Substitutions in a minibinder against the bacterial ribonuclease VapC

The target is VapC: MKLLLDTHIWIWSVADPKRLSRRVASALRSGRNELWLSPISVWEVLVLVEKGTLRPDRPAEEWVKAALEAPGTLRDAPLTREVAVQSRRIALPHEDPADRFIAATALVHGLTLVTADERLLAVRGLPTLPNR

The starting binder is: SDEGLSPEEKEKRKRIRREAFWLVLAKMSELEEKGVGKLPEEEQYEELMKEIEKEEEEIFEELDITTEEDVEYFKKLIFYPFKRRKAFRMTIN

Backbone model:
């Protein structure tokens, strides 16, 4: 599978792995799966650190660099014009721009979104791997 | 590594490295909940190795670890993520 980690799945994978379901943890371990991340998730971590919602033990940019390099195979899922257009076509019950861009990224790039967010899991036609 | 491995050997080593990384993070998270994080670091590592050995057959079968070289490589890879896991520490408010 080609797995796009949503922002919280990415954070939990390196900082708090006990929050991952056994199914998600196994999927991240399997060398048969590709792991992808959106630039929006990097941006979200930086914003949440600025707000004090996340407090890494080191400077935020150093944490991001370490977390991006940790698995050794995390691929960049590019934020293209097609992704921007698709983000406005997704039927979500809220206007969170980050969620829209991440879901659109999965659709445009043919990725399976790994998420715990029930609103994203409910999106019609969005391939997902639930963290339950 | 720059050892001049075949493409096939490089790919197998990537799978082993990835498994070792995630296994260590998951197992240490579990052990730390049980109070192992209060022990000296050397004893924490010993507890980690005991936990990994319980699953060793399943891990080796999944990763197609069949040679002594692959086993040695896997065991060397446990130490690095164990030491590096602290880099990811974060408080979530």
């Amino acid at each position: 599978m080609k797995l796009l980690l949503d922002t919280h799945i990415w954070i939990w994978s390196v900082a708090d792995p006990k929050r991952l379901s056994r199914r998600v943890a196994s999927a991240l371990r399997s060398g048969r799966n590709e792991l992808w991340l959106s630039p929006i998730s990097v941006w979200e971590v930086l914003v949440l650190v600025e707000k004090g919602t996340l407090r890494p033990d080191r400077p935020a940019e150093e944490w991001v660099k370490a977390a991006l390099e940790a698995p050794g195979t995390l691929r960049d899922a590019p934020l293209t014009r097609e992704v921007a257009v698709q983000s406005r076509r997704i039927a979500l019950p809220h206007e969170d721009p980050a969620d829209r861009f991440i879901a659109a990224t999965a659709l445009v790039h043919g990725l399976t979104l790994v998420t715990a967010d029930e609103r994203l899991l409910a999106v019609r036609g969005l391939p997902t791997l639930p963290n339950r | 590594s720059d050892e001049g491995l075949s493409p096939e050997e490089k790919e197998k080593r990537k799978r082993i490295r990835r498994e070792a990384f995630w296994l260590v993070l998951a197992k240490m998270s579990e052990l730390e909940e049980k109070g192992v994080g209060k022990l000296p670091e050397e004893e924490q590592y010993e507890e980690l190795m005991k936990e990994i050995e319980k699953e060793e057959e399943e891990i080796f079968e999944e990763l197609d670890i069949t040679t002594e070289e692959d086993v040695e490589y896997f065991k060397k890879l446990i130490f690095y993520p164990f030491k590096r896991r602290k880099a990811f520490r974060m408080t979530i408010n």

All structures and effects here come from computer prediction of the interface, and none has been measured.

The first design puts F88P into the starting binder, our initial reference. F88, in helix 3, rests against target V14, A66, A67 and A70, and its backbone hydrogen-bonds to target W63. The variant is predicted to bind far less avidly than the reference. No reliable placement emerges; proline probably both empties the hydrophobic patch and distorts the helix.

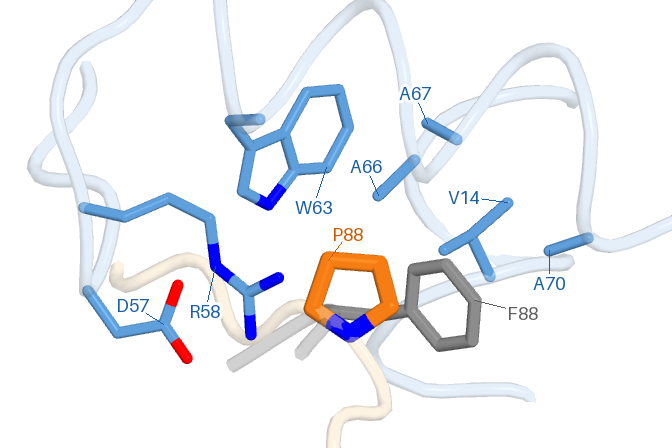
F88P beside target V14, W63, A66 and A70, with the old side chain gray, the new one orange and target residues blue. Throughout, dashed lines are the polar contacts of just the one model drawn; some don't hold up in repeat predictions, and the text doesn't count them.

Next is R18Q, in helix 1. The arginine hydrogen-bonds to the target backbone at L28, S30 and N33 and touches G31 and L35. With this substitution, the complex is expected to form less readily. Glutamine bonds to target T73 instead, so losing the backbone bonds is the likely cost.

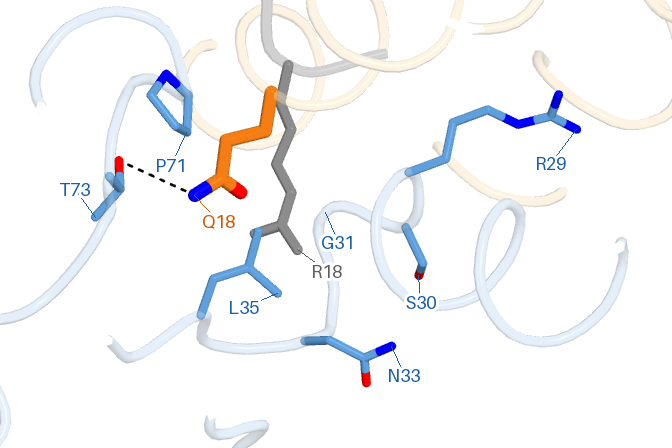
R18Q near target S30, N33, L35 and T73.

R15H changes a helix 1 residue lying against target G31. Predicted affinity stays about where it was. Histidine makes the same contact, which apparently does not require arginine.

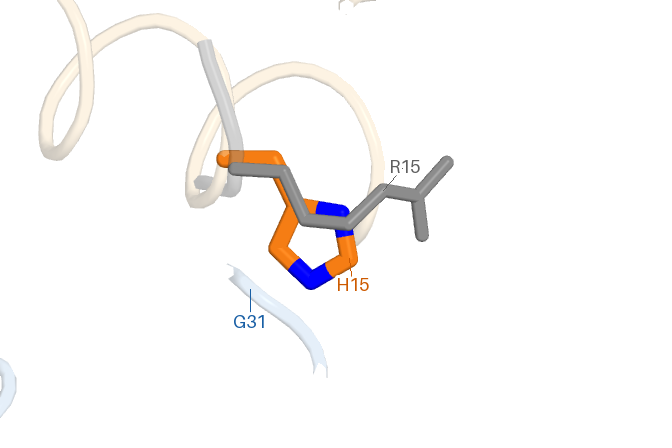
R15H beside target G31.

V71I alters a helix 3 residue with no lasting target contact. The variant is predicted to bind about as well as the reference. Isoleucine also stays off the interface, and although binder W22 loses its hydrogen bond to the target L28 backbone, there is no evident cost.

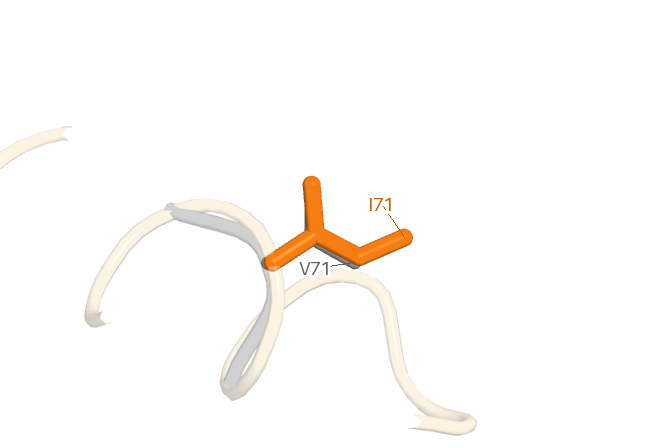
V71I, with no target residue near enough to show.

L25A shortens a helix 1 side chain that leans on target V14. After this change, the complex is expected to form less readily. The binding mode becomes uncertain, plausibly because alanine is too short to cover the valine.

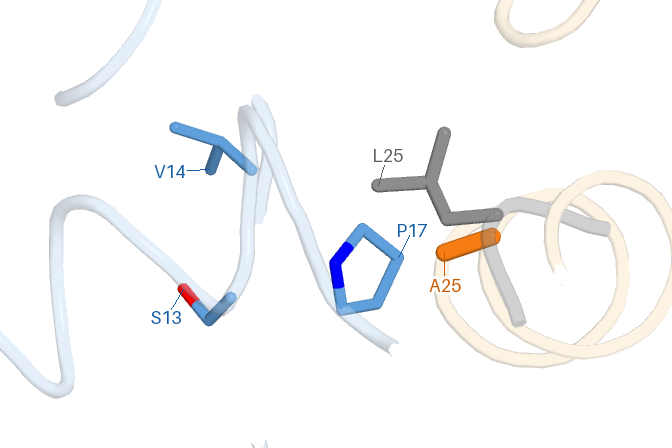
L25A near target S13, V14 and P17.

F88I replaces the ring covering target V14, A66, A67 and A70. Predicted affinity falls sharply, and the binder has no dependable position. Hydrophobicity alone seems insufficient here, as a beta-branched side chain has neither the reach nor the flat face of phenylalanine.

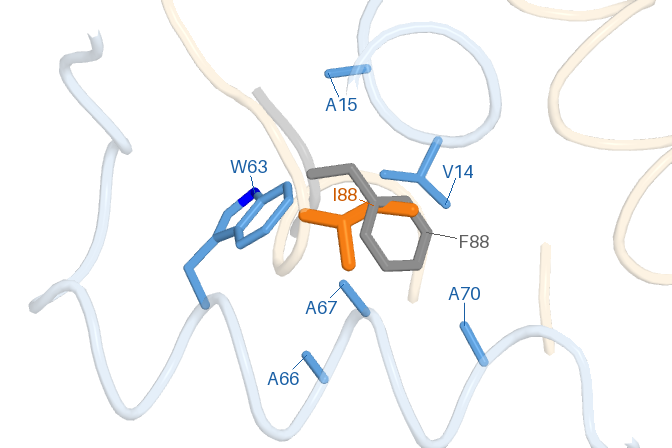
F88I among target V14, W63, A66, A67 and A70.

W22Y changes a helix 1 tryptophan that touches target S13, V14, L28, R29 and P71 and hydrogen-bonds to the L28 backbone. The variant is predicted to bind more avidly, and it becomes the reference. Tyrosine sits against target L28, R29, L35 and P71, while binder R18 now reaches target T73 and binder L23 reaches target R29. The smaller ring may let the helix settle more snugly.

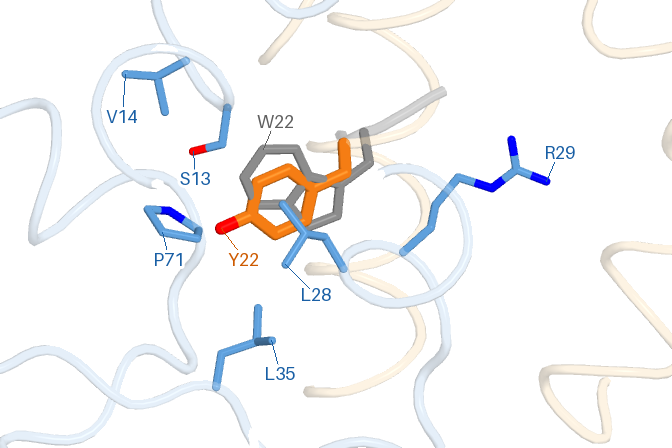
W22Y among target L28, R29, L35 and P71.

E33F replaces a helix 1 glutamate lying against target K18. With phenylalanine there, the complex is expected to form much less readily. There is no trustworthy structure to inspect, but an acidic side chain presumably suits the lysine better than an oily ring does.

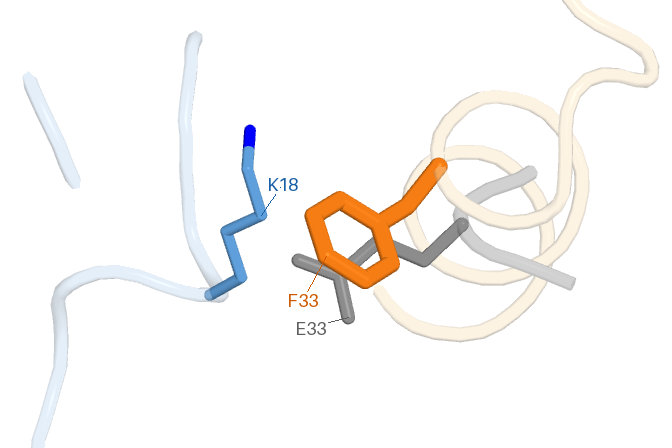
E33F beside target K18.

R18W replaces the arginine that bonds to the target backbone at L28, S30 and N33 and now touches L35 and T73. Computed affinity drops steeply, with no convincing docked arrangement. A rigid indole is probably too bulky and cannot reproduce those hydrogen bonds.

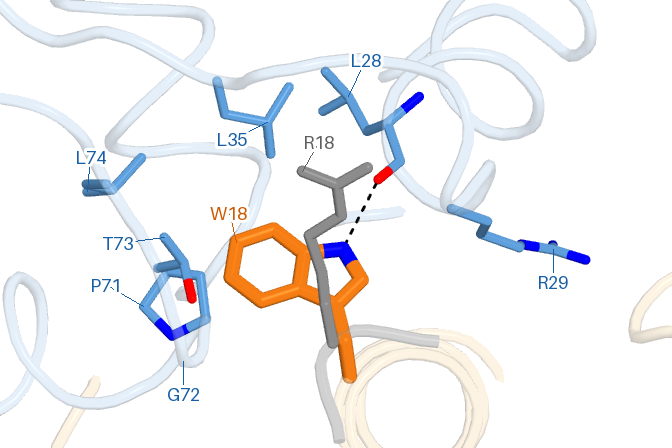
R18W near target L28, L35, P71 and T73.

R18Q replaces that same backbone-bonding arginine in the reference carrying Y22. This variant is predicted to bind more avidly and becomes the reference. Glutamine keeps the bonds to target L28, S30 and N33 and the contact with L35, and binder M90 gains contact with target R55. The same substitution was unfavorable beside W22, so its effect depends on the neighbor one helical turn away. Tyrosine perhaps leaves room for the shorter glutamine to approach the target backbone.

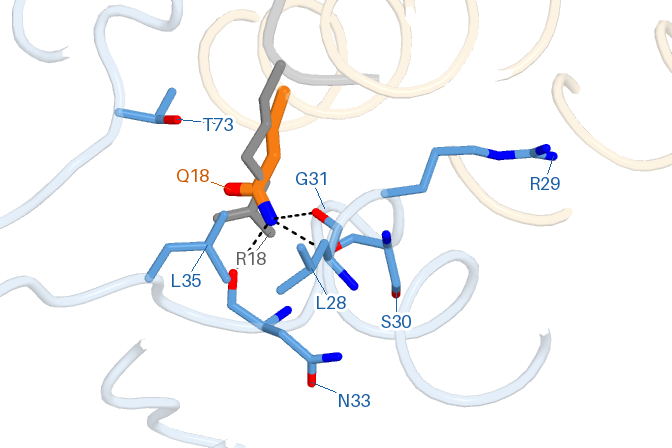
R18Q among target L28, S30, N33 and L35.

E19I+L23E changes two helix 1 residues touching target R29, with E19 forming a salt bridge to it. With both substitutions, the complex is expected to form less readily. E23 takes over the bridge and I19 touches target G31, but binder E55 loses its own bridge to R29 and binder M90 leaves target R55. Moving the charge may upset the arrangement around R29, though neither substitution can be blamed alone.

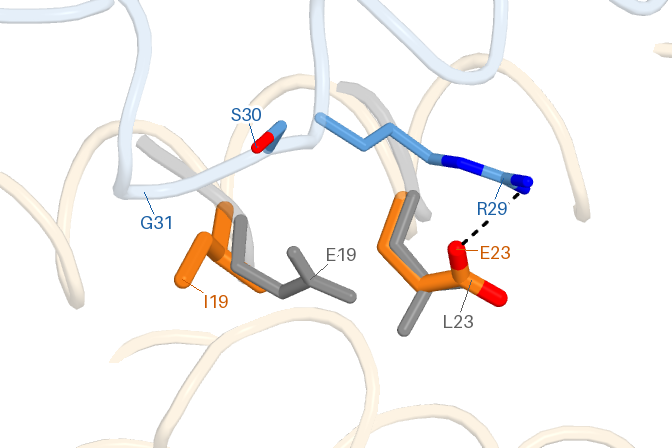
E19I+L23E near target R29, S30 and G31.

K14T removes a helix 1 lysine that touches target T73 and sits near the likewise positive target R75. Predicted affinity is essentially unchanged. Threonine only grazes T73, so any relief from repulsion may be offset by lost packing.

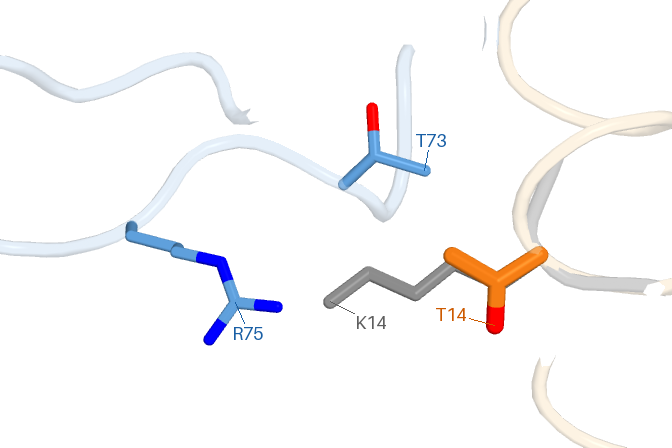
K14T near target T73 and R75.

L25F puts a ring where leucine meets target V14. The variant is predicted to bind far less avidly, and its placement is unreliable. Taken with L25A, this suggests a space that fits leucine, with alanine too small and phenylalanine too large.

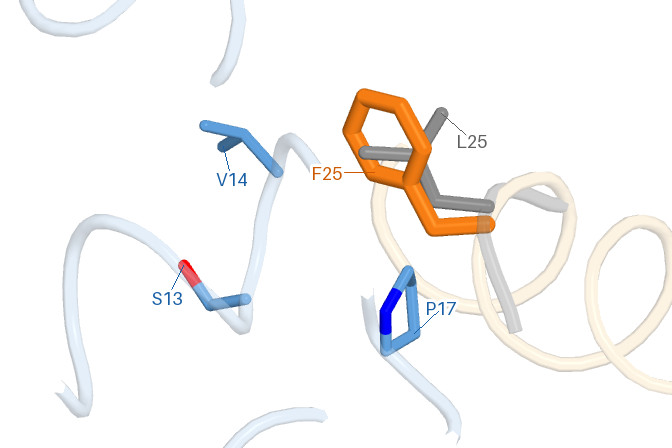
L25F laid onto the reference pose, near target S13, V14 and P17.

F21W enlarges a helix 1 ring nestled against target V14, A70 and P71. With tryptophan, the complex is expected to form less readily. The indole keeps A70 and P71 and adds a hydrogen bond to the A70 backbone, but it leaves V14, and binder M90 loses target R55. The new bond apparently does not repay the lost packing.

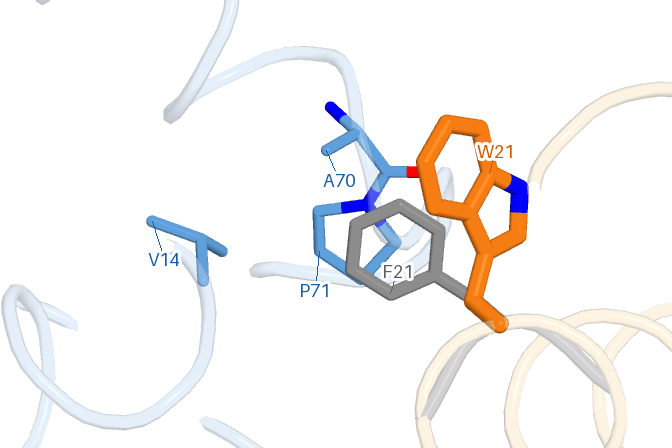
F21W beside target V14, A70 and P71.

E19Y+A87L changes the glutamate salt-bridged to target R29 and a helix 3 alanine that just brushes target R58, W63 and A66. Predicted affinity increases, and this design becomes the reference. Y19 lies against R29, L87 against R58 and A66, and binder E33 gains a salt bridge to target K18. The bridges from binder positions 19 and 55 to R29 are gone, as is binder M90's contact with target R55. Added packing may outweigh those losses, but the contributions of the two substitutions cannot be separated.

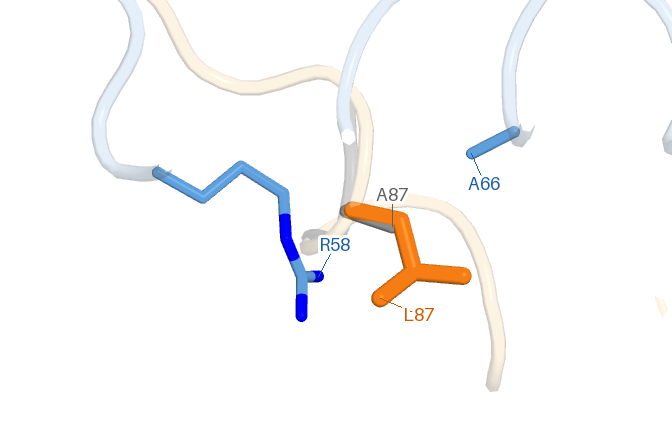
A87L beside target R58 and A66.

M90L changes a residue in the binder's terminal strand that touches target L54, P56 and W63. The variant is predicted to bind about as well as the reference, which keeps methionine. Leucine retains those contacts and adds target I11 and A15; the contacts do not explain why this brings no gain.

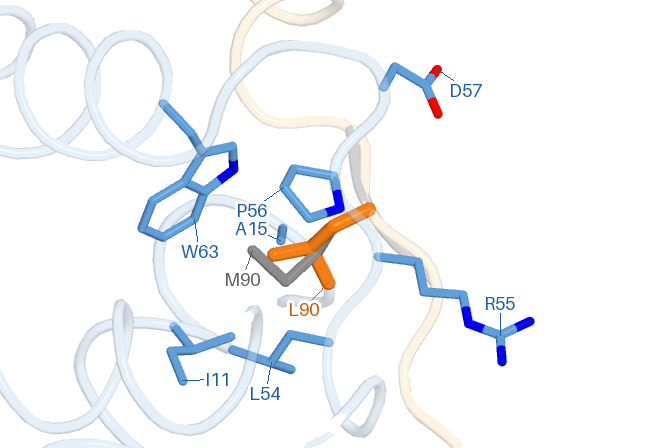
M90L among target I11, A15, L54, P56 and W63.

F88H swaps the ring on target V14, A66, A67 and A70 for a smaller, polar one. With histidine, the complex is expected to form less readily. H88 keeps V14, A66 and the backbone hydrogen bond to target W63, but loses A67 and A70. Among other shifts, binder L87 leaves target A66 and binder E33 loses its salt bridge. Histidine seems to mimic phenylalanine in part, which would explain a milder penalty than with proline or isoleucine.

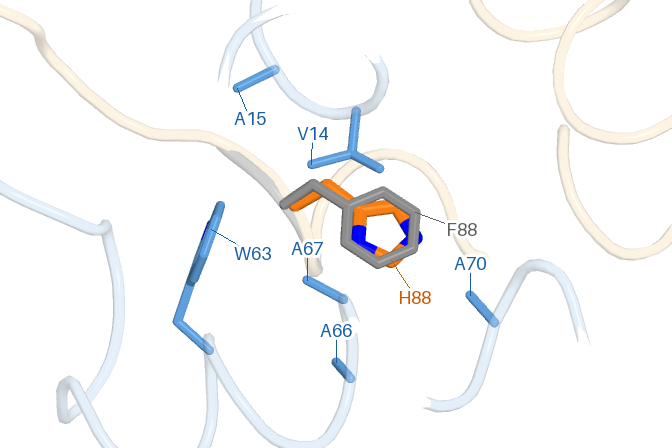
F88H among target V14, W63, A66, A67 and A70.

The best design overall carries R18Q+E19Y+W22Y+A87L. Its interface is modelled with confidence, and it is predicted to bind far better than the start.

Its sequence is: SDEGLSPEEKEKRKRIRQYAFYLVLAKMSELEEKGVGKLPEEEQYEELMKEIEKEEEEIFEELDITTEEDVEYFKKLIFYPFKRRKLFRMTIN

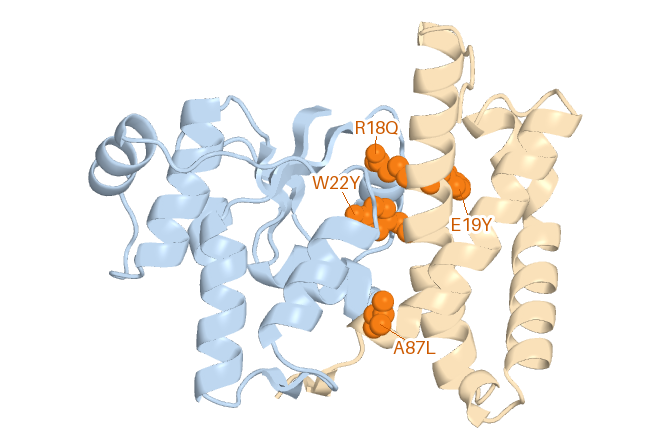
The final complex, with the target pale blue, the binder pale orange and the side chains changed by R18Q+E19Y+W22Y+A87L as orange spheres.

For this target, the predictions favor closely fitted hydrophobic side chains around target V14: phenylalanine at binder positions 21 and 88, and leucine at 25. They favor tyrosine at 22 and, alongside it, glutamine at 18 to hydrogen-bond with the target backbone. Binder Y19 and L87 are favored as a pair, and glutamate at 33 suits target K18. The binder's tail, from R89 to N93, makes backbone hydrogen bonds with target D57, R55 and T53, and accepts methionine or leucine at 90.

Binder positions 14, 15 and 71 tolerate the substitutions tried. The predictions argue against tryptophan at 18 or 21, alanine or phenylalanine at 25, phenylalanine at 33, the E19I+L23E pair, and proline, isoleucine or histidine at 88. They also disfavor Q18 while position 22 is still tryptophan, so those neighbors are best chosen together.